# Antibody substitutions at a helical site on a TerB family protein

A surface that mixes hydrocarbon with amides and charges poses a chemical problem: a binder must cover the nonpolar side chains without stranding the polar ones away from water. The largely helical site considered here, on a TerB family tellurite resistance protein from an unclassified Thiothrix, is such a surface. All structures and binding effects below, however plausible, are computed predictions and not measurements.

The target sequence, possibly a single domain of the protein, is: MGFFDSFRKQQKPEFTCNEDAVITLMVAMGSIDGELDQNELLALVGLARVNTSLNGASLERSFQFAVKYLKANGAAQSAVDAFSYLPGELHATALSFACLVTMADGVVTNEEESKLMELAEVSNLSEAESQAVINTCIAIMKPVA

The starting antibody Fv is: VH: QVQLVQSGAEVKKPGSSVKVSCKASGYTSTKIAIHWVRQAPGQGLEWIGYILIKQGIAEYNQKFKDKATITADESTNTAYMELSSLRSEDTAVYYCARSDDDLLYWGQGTLVTVSS VL: DIQMTQSPSTLSASVGDRVTITCSASSSIDDLHWYQQKPGKAPKLLIYTTSKLASGVPARFSGSGSGTEFTLTISSLQPDDFATYYCHQSEVITLTFGQGTKVEVK

Predicted complex (target, then binder):
């Protein structure tokens, strides 16, 4: 088994932790409508810090992993792959991050909305639960000034 | 083409603080990241951290998180770095640099000298 | 985190010499940039994306490499080339520099 792993010539990175999956999901959702430049990736670092597990971490390895993953698989597939790796108890968290990334630019495109709905459908969340997540993200992003 | 102009040299006593400015001019975009890098006398380049000017989001090298505070004023496209509790080993030239497509465009540097 | 190690740390050379500086990365990277720094001045971009000359850089400078090993070559050293040279790569968040190579008069 390990010997055959060394002969796999496809550039197909595999998730080994939840942090990599969450960061990959964020980068993928941000890239649905086009590749992110370096400064746009740095903006995602700030957003990731709201989660306590991600707040103290360097995140450099996770972001490098995410960039490689997207190069190999494309944004749309990477979002699905990353979401599917995460255990069911993190599906609301994951959907929240996906939603916040799409809302960061102020305009959610049809392609971004379609991907969010796909993630909600494959999640362990009911329609009511996924709608509550989305509504909360909308409320958080409302300008206070 | 974008120019970064830093504030002038500073001479400080141990225990005090200093605030260095870095103004971006000539061209601006909403995606301006300003990095701070130090160079102690005779030493190499050491990354301190960055700020996204529009967002006000800063990230730090762990080594400097208790020494440096990076802020920005979006209205003037100016980044600031404050160094606290200055010690003699903080004597260095402090550069700001703008990142564009992984390339760095440097300010002229600000010498901070800490001496008793 | 990727460590960048330059060799040599100091190089003594004469005008007309061929100078080669190496930069080794602790793990594979896609591209590397080179900066030139003269005393009292900020670093200046010399070579970007491993082998491309920045605007105004003379043709005697060249860069090459891939993976973990990269080189900067000056084919015929000129008086203006006595300086310190840094390799650099940008990770997503962190800026990483080699420790520098000082090219000085023999």
């Amino acid at each position: 088994m390990g010997f055959f792993d060394s002969f796999r010539k496809q550039q197909k990175p595999e998730f080994t932790c939840n942090e990599d999956a969450v960061i990959t999901l964020m980068v993928a959702m941000g890239s649905i409508d086009g590749e992110l430049d370096q400064n746009e990736l740095l903006a995602l670092v700030g957003l990731a810090r709201v989660n306590t597990s991600l707040n103290g971490a360097s995140l450099e390895r996770s972001f490098q992993f995410a960039v490689k993953y997207l190069k190999a698989n494309g944004a749309a597939q990477s979002a699905v792959d990353a979401f599917s790796y995460l255990p069911g108890e993190l599906h609301a968290t994951a959907l929240s991050f996906a939603c916040l990334v799409t809302m960061a630019d102020g305009v959610v495109t049809n392609e971004e909305e379609s991907k969010l709905m796909e993630l909600a459908e494959v999640s362990n969340l009911s329609e009511a639960e996924s709608q509550a997540v989305i509504n909360t993200c909308i409320a958080i992003m409302k300008p206070v000034a | 083409q974008v120019q970064l102009v830093q504030s002038g040299a500073e001479v400080k006593k141990p225990g005090s603080s200093v605030k260095v400015s870095c103004k971006a001019s000539g061209y601006t975009s909403t995606k301006i990241a300003i990095h701070w890098v130090r160079q102690a006398p005779g030493q190499g380049l050491e990354w301190i951290g960055y700020i996204l000017i529009k967002q006000g989001i800063a990230e730090y090298n762990q080594k400097f998180k208790d020494k440096a505070t990076i802020t920005a004023d979006e209205s003037t496209n100016t980044a600031y770095m404050e160094l606290s509790s200055l010690r003699s080993e903080d004597t260095a030239v402090y550069y700001c640099a703008r990142s564009d497509d992984d390339l760095l465009y440097w300010g002229q540097g600000t010498l901070v000298t800490v001496s008793s | 985190d990727i460590q960048m190690t330059q060799s040599p740390s100091t190089l003594s050379a004469s005008v007309g010499d061929r100078v080669t500086i190496t930069c080794s990365a602790s793990s594979s990277i896609d591209d590397l940039h080179w900066y030139q720094q003269k005393p009292g001045k900020a670093p200046k971009l010399l070579i970007y994306t491993t082998s491309k000359l920045a605007s105004g850089v003379p043709a005697r400078f060249s860069g090459s490499g891939s993976g973990t090993e990269f080189t900067l070559t000056i084919s015929s050293l000129q008086p203006d080339d006595f300086a310190t040279y840094y390799c650099h790569q940008s990770e997503v968040i962190t800026l990483t520099f080699g420790q520098g190579t000082k090219v000085e008069v023999k």

Binder residues are marked HC (heavy chain) or LC (light chain) and numbered sequentially along each chain; unmarked residues belong to the target. Each variant is built on and compared with the best design so far, called the incumbent.

## 1. HC L52->N

HC L52, in CDR-H2, rests against the target's L42 and A43. With asparagine in its place, predicted binding is sharply reduced. The variant cannot be placed reliably on the target, probably because a polar amide makes a poor partner for these nonpolar side chains.

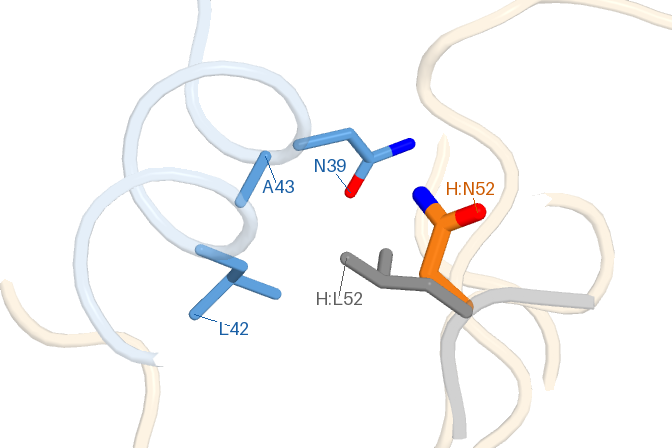
HC L52->N is laid onto the incumbent's pose near N39, L42 and A43, with the old side chain gray, the new one orange and target residues blue. Each close-up shows one of several predicted models, with close polar atoms joined by dashes; a bond that most other predictions lack is treated as absent in the text.

## 2. HC K31->L and HC L52->K

HC K31, in CDR-H1, contacts N39 and E40 and hydrogen-bonds to N39 through its backbone, while HC L52 covers L42 and A43. The paired substitution is strongly disfavored by the calculation. No dependable binding mode emerges. Placing a charge on the nonpolar patch is a likely cause, although removing the lysine beside acidic E40 may also contribute.

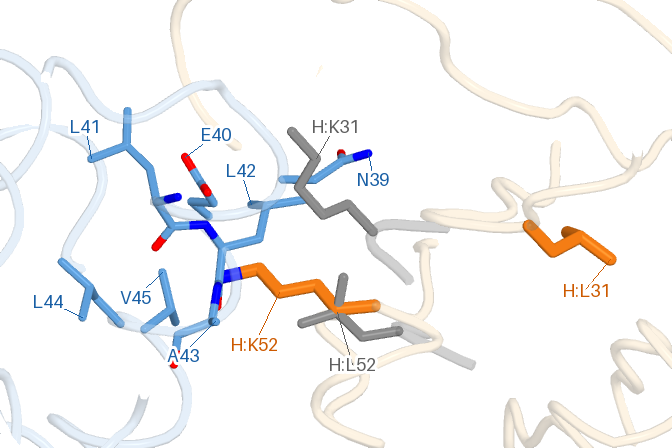
HC K31->L and HC L52->K are superposed on the incumbent's pose beside target residues N39 through V45.

## 3. LC E91->P

LC E91, in CDR-L3, hydrogen-bonds to Q64 and lies against E60, bringing like charges close together. Proline here is predicted to be beneficial. Its ring contacts E60 and Q64, and LC S90 gains a hydrogen bond to Q38. Relief of the repulsion, perhaps with a stiffer loop, appears to outweigh the lost bond. This variant becomes the incumbent.

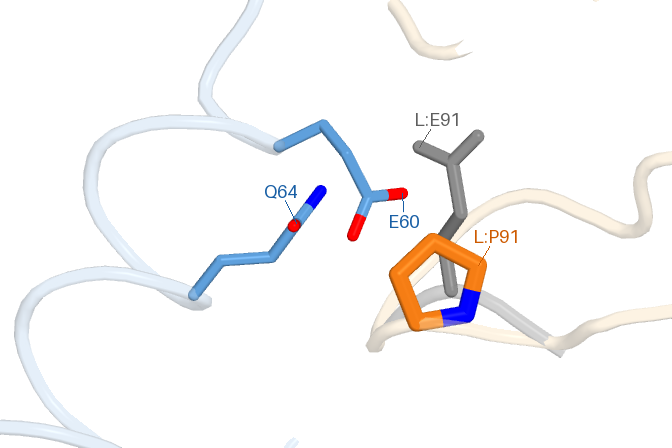
LC E91->P is shown with the target's E60 and Q64.

## 4. HC E59->S

HC E59, in CDR-H2, forms a salt bridge with R49 and leans on V45. Shortening it to serine is predicted to diminish binding. The hydroxyl still hydrogen-bonds to R49, but this seems an inadequate replacement for the charge pair and the V45 contact.

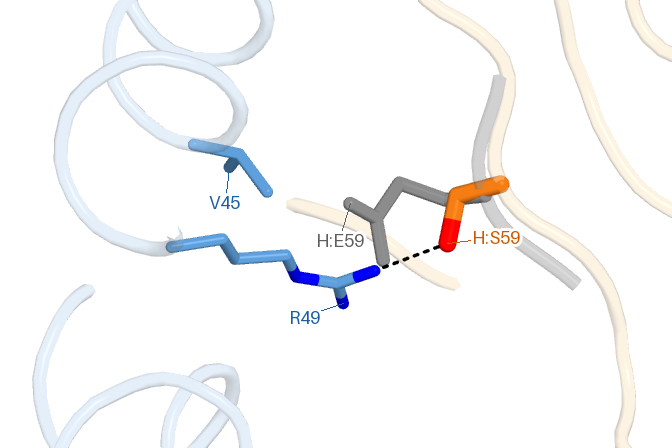
HC E59->S is shown with the target's V45 and R49.

## 5. HC Y50->T

The ring of HC Y50, in CDR-H2, lies against L42. The threonine variant is disfavored by the calculation. The smaller side chain only grazes L42, and LC V92 loses contact with Q64. Threonine is probably too short to cover the leucine.

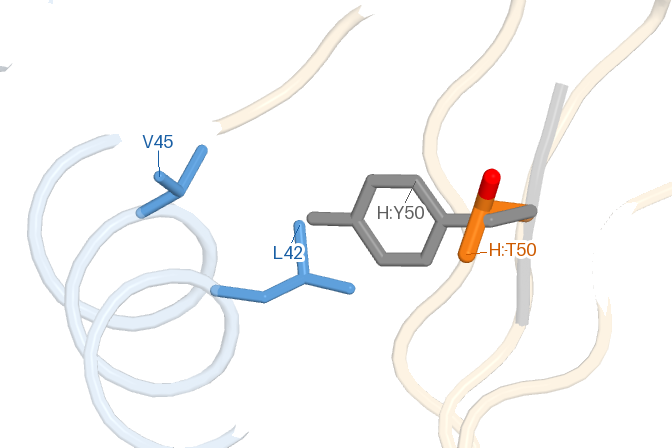
HC Y50->T appears beside the target's L42 and V45.

## 6. LC S90->N and LC T94->P

In CDR-L3, LC S90 hydrogen-bonds to Q38, and LC T94 bonds to E60 through both backbone and side chain. Together, the substitutions are predicted to be severely deleterious. The complex has no credible modelled arrangement. Proline lacks both the backbone NH and the hydroxyl that threonine can offer a carboxylate, making it the likelier cause, though this variant does not isolate it.

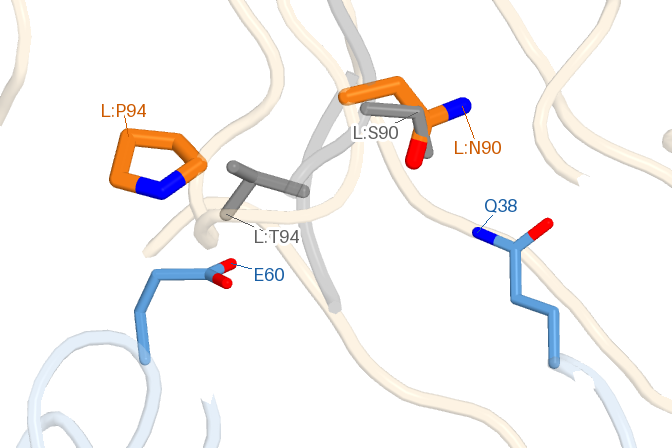
LC S90->N and LC T94->P are laid onto the incumbent's pose with Q38 and E60.

## 7. LC V92->L

LC V92, in CDR-L3, nestles against L41, F63 and Q64, with backbone hydrogen bonds to Q38 and E60. Predicted binding is reduced when it becomes leucine. The new residue keeps all these interactions and also reaches V67, so the contacts do not explain the result. The beta-branched valine may better support the loop's shape.

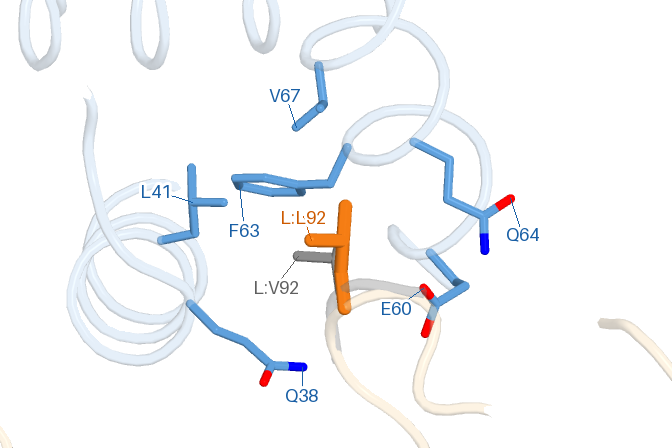
LC V92->L is shown among the target's Q38, L41, E60, F63, Q64 and V67.

## 8. HC A33->N and LC V92->H

HC A33, in CDR-H1, only skims N39 and L42, whereas LC V92 sits against L41, F63 and Q64 and bonds to Q38 and E60. This combination is predicted to diminish binding. HC N33 hydrogen-bonds to N39 and contacts L42, and polar interactions appear elsewhere, including a salt bridge from HC K31 to E40. LC H92, however, keeps only the backbone bond to Q38. Its lost nonpolar contacts plausibly outweigh the gains, although the two effects cannot be separated.

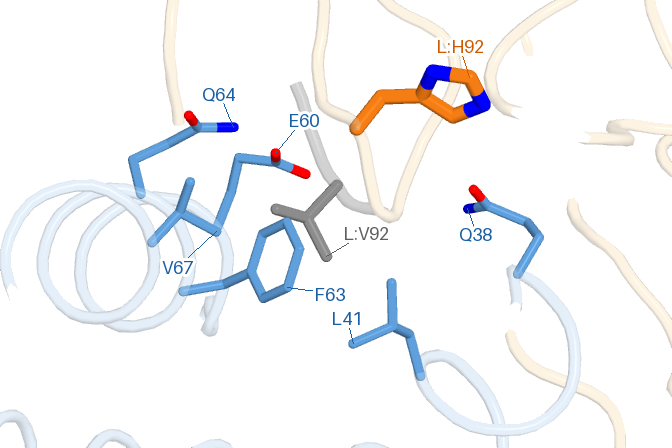
LC V92->H is shown with the target's Q38, L41, E60, F63, Q64 and V67.

## 9. HC L52->V

Valine shortens HC L52, the partner of L42 and A43, by one carbon. The calculation favors this substitution. Both contacts persist, and HC Q55 now touches A43 and hydrogen-bonds to its backbone, while HC K31 loses its hold on N39. A compact nonpolar residue may cover the patch while letting the loop settle closer. The variant is the new incumbent.

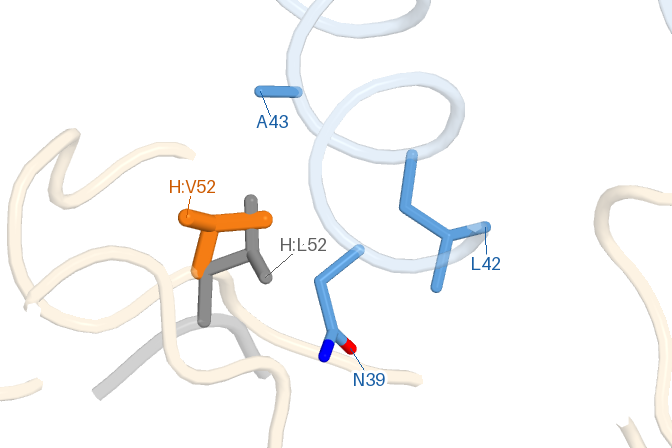
HC L52->V is shown with the target's N39, L42 and A43.

## 10. HC S99->V

HC S99, in CDR-H3, hydrogen-bonds to Q38. Its replacement by valine is predicted to be neutral. Valine rests against Q38 and makes a backbone hydrogen bond to N39, apparently a roughly even exchange. The incumbent retains serine.

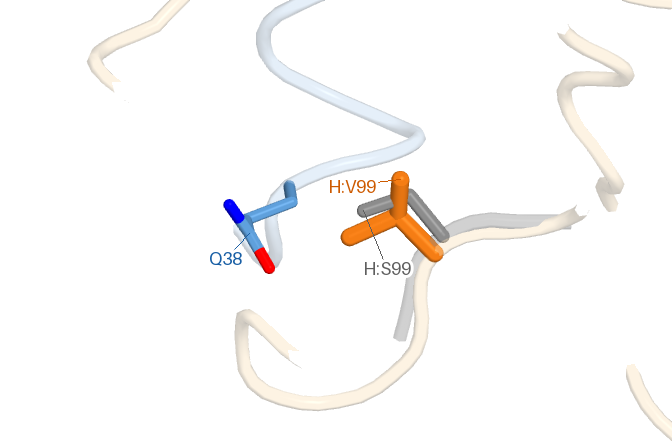
HC S99->V appears beside the target's Q38.

## 11. HC D102->N and LC S90->N

HC D102, in CDR-H3, bonds to Q38 through backbone and side chain, while LC S90 now only brushes that residue. Asparagine at both positions is predicted to boost binding. HC N102 keeps the backbone bond, contacts F3 and hydrogen-bonds to S6; LC N90 bonds to Q38. LC D30 also gains salt bridges with R8 and K68.

The broader polar network may explain the gain, but neither substitution can be credited alone. Both enter the incumbent, and the acceptance of LC N90 here adds to the suspicion of proline in variant 6.

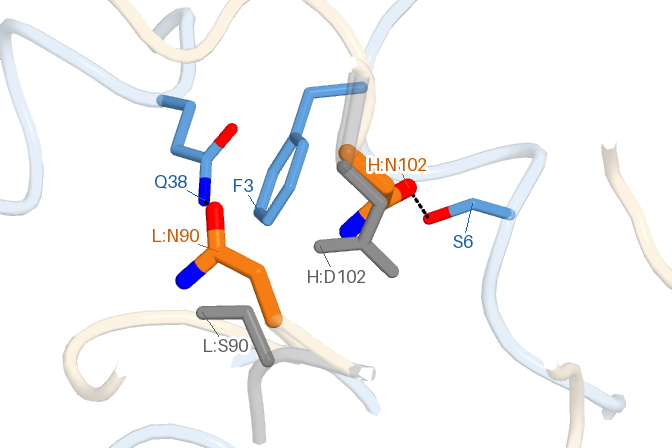
HC D102->N and LC S90->N are shown with F3, S6 and Q38, the previous binder laid onto the new pose.

## 12. HC A33->E and HC H35->A

In CDR-H1, HC A33 now lies against N39 and L42, with a backbone bond to N39, and HC H35 has only marginal contact with L42. Predicted binding is greatly reduced by the pair. The variant yields no trustworthy pose. A carboxylate may be crowded against L42, or removing histidine may undermine the neighboring loops.

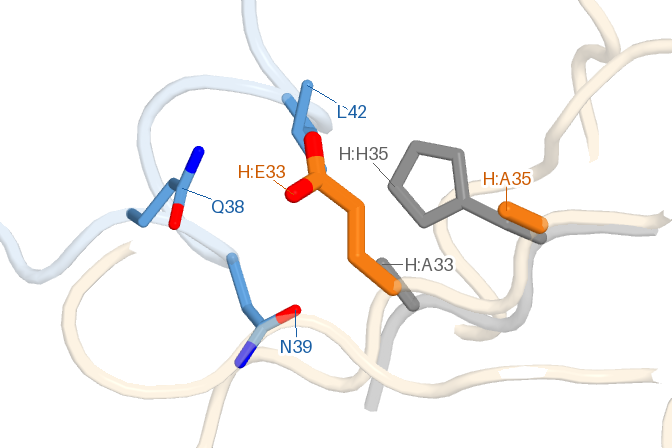
HC A33->E and HC H35->A are superposed on the incumbent's pose near Q38, N39 and L42.

## 13. HC I57->N and HC S99->V

HC I57, in CDR-H2, lies over G46, and HC S99 hydrogen-bonds to Q38. With both replaced, predicted binding is essentially unchanged. HC N57 draws away from G46, and HC V99 behaves as in variant 10. HC D101 gains contact with F3, while HC A33 loosens against N39. Since the valine was neutral earlier, the G46 contact is probably of modest importance. Neither substitution is kept.

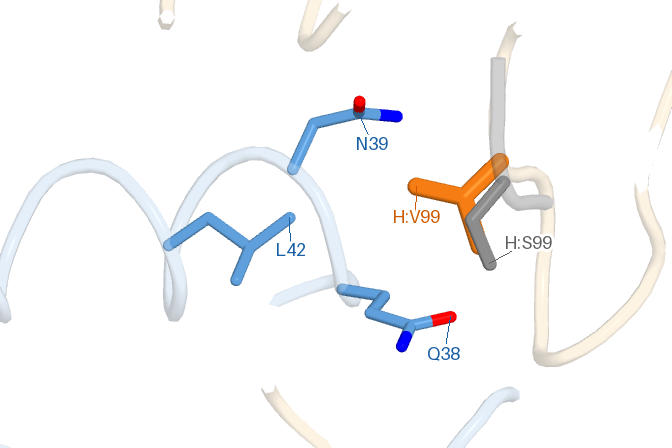
HC S99->V is shown with the target's Q38, N39 and L42.

## 14. HC V52->F

HC V52, against L42 and A43, is enlarged to phenylalanine. The calculation strongly disfavors the change. The ring reaches both residues, but the binder shifts: HC A33 loses its packing against N39 and L42, and HC K31 its salt bridge with D105. A new bridge from LC D30 to K71 apparently cannot compensate. This position seems limited by size as well as polarity.

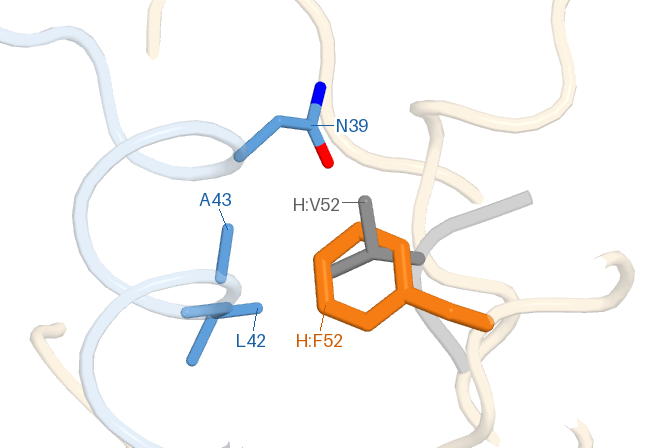
HC V52->F appears with the target's N39, L42 and A43.

## 15. HC S29->N

HC S29, in CDR-H1, has no persistent contact with the target. Asparagine here is predicted to be neutral. It likewise finds no steady partner, which probably explains the indifference, and the incumbent stands.

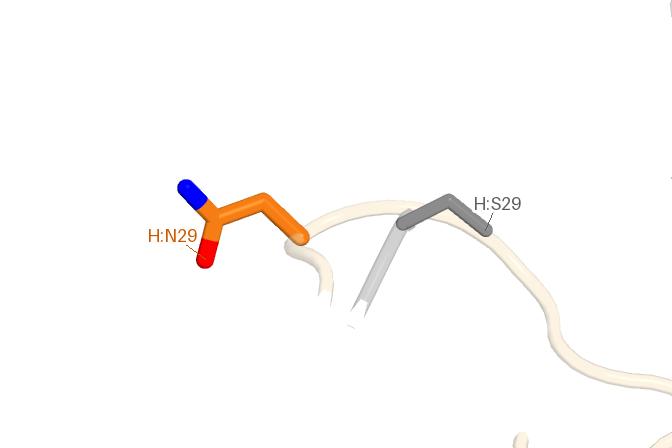
HC S29->N is shown with the previous binder laid onto the new pose and no target residue near enough to draw.

## 16. LC I93->H

LC I93, in CDR-L3, contacts L42, V45, L59, E60 and F63 and bonds to E60 through its backbone. Histidine is predicted to be highly deleterious. It keeps the backbone bond but loses L59 and F63, and LC N90 no longer bonds to Q38. A flat, polar ring presumably fills this hydrophobic surface less well than branched hydrocarbon does.

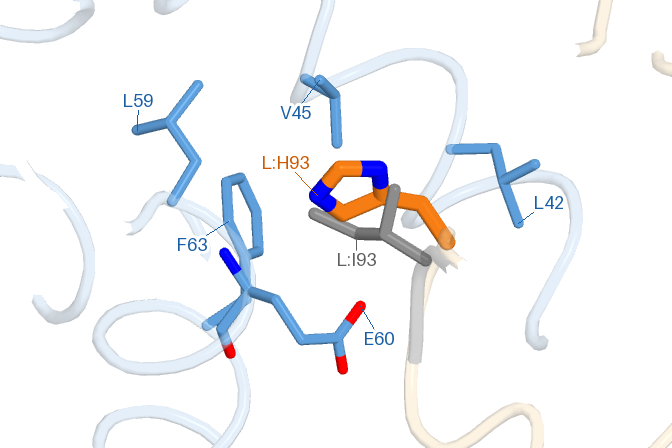
LC I93->H is shown among the target's L42, V45, L59, E60 and F63.

## 17. HC Y50->R

HC Y50 covers L42 and, in this incumbent, hydrogen-bonds to its backbone. Arginine is predicted to diminish binding substantially. It still touches L42, but the hydrogen bond disappears, as does packing by HC A33 and HC I57. Together with the threonine result, this suggests that the position needs a large, uncharged side chain.

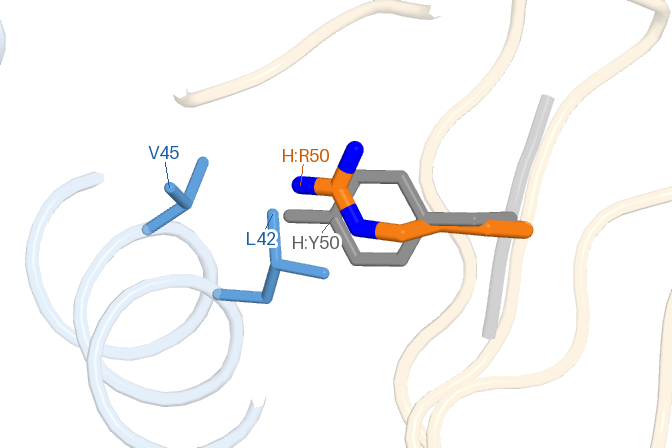
HC Y50->R is shown with the target's L42 and V45.

## What the predictions favor

The best design is variant 11, which carries HC L52->V, HC D102->N, LC S90->N and LC E91->P. Its modelled interface is confident, and its predicted binding is greatly improved over the start.

Its sequence is: VH: QVQLVQSGAEVKKPGSSVKVSCKASGYTSTKIAIHWVRQAPGQGLEWIGYIVIKQGIAEYNQKFKDKATITADESTNTAYMELSSLRSEDTAVYYCARSDDNLLYWGQGTLVTVSS VL: DIQMTQSPSTLSASVGDRVTITCSASSSIDDLHWYQQKPGKAPKLLIYTTSKLASGVPARFSGSGSGTEFTLTISSLQPDDFATYYCHQNPVITLTFGQGTKVEVK

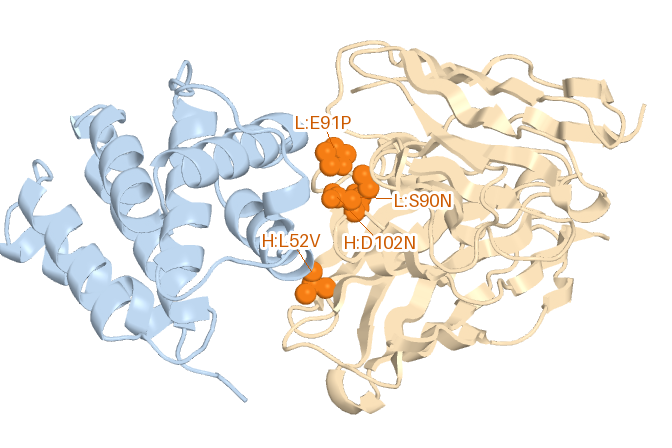
The final complex is shown with the target pale blue, the binder pale orange and side chains that differ from the start as orange spheres.

The predictions favor closely fitted cover of the target's nonpolar residues: tyrosine at HC 50 over L42, compact valine at HC 52 against L42 and A43, valine at LC 92 against L41 and F63, and isoleucine at LC 93 against V45, L59 and F63. Around this core, they favor an acid at HC 59 facing R49, uncharged proline at LC 91 beside E60, and hydrogen-bond donors to E60 at LC 94. Asparagines at HC 102 and LC 90, near Q38, are favored as a pair. HC 29, HC 99 and probably HC 57 allow some freedom.

The calculations argue against polar or charged side chains on the nonpolar core, extra bulk at HC 52 or LC 92, and an acid next to E60. Proline at LC 94 and glutamate at HC 33 are also suspect, though each appears only alongside another substitution.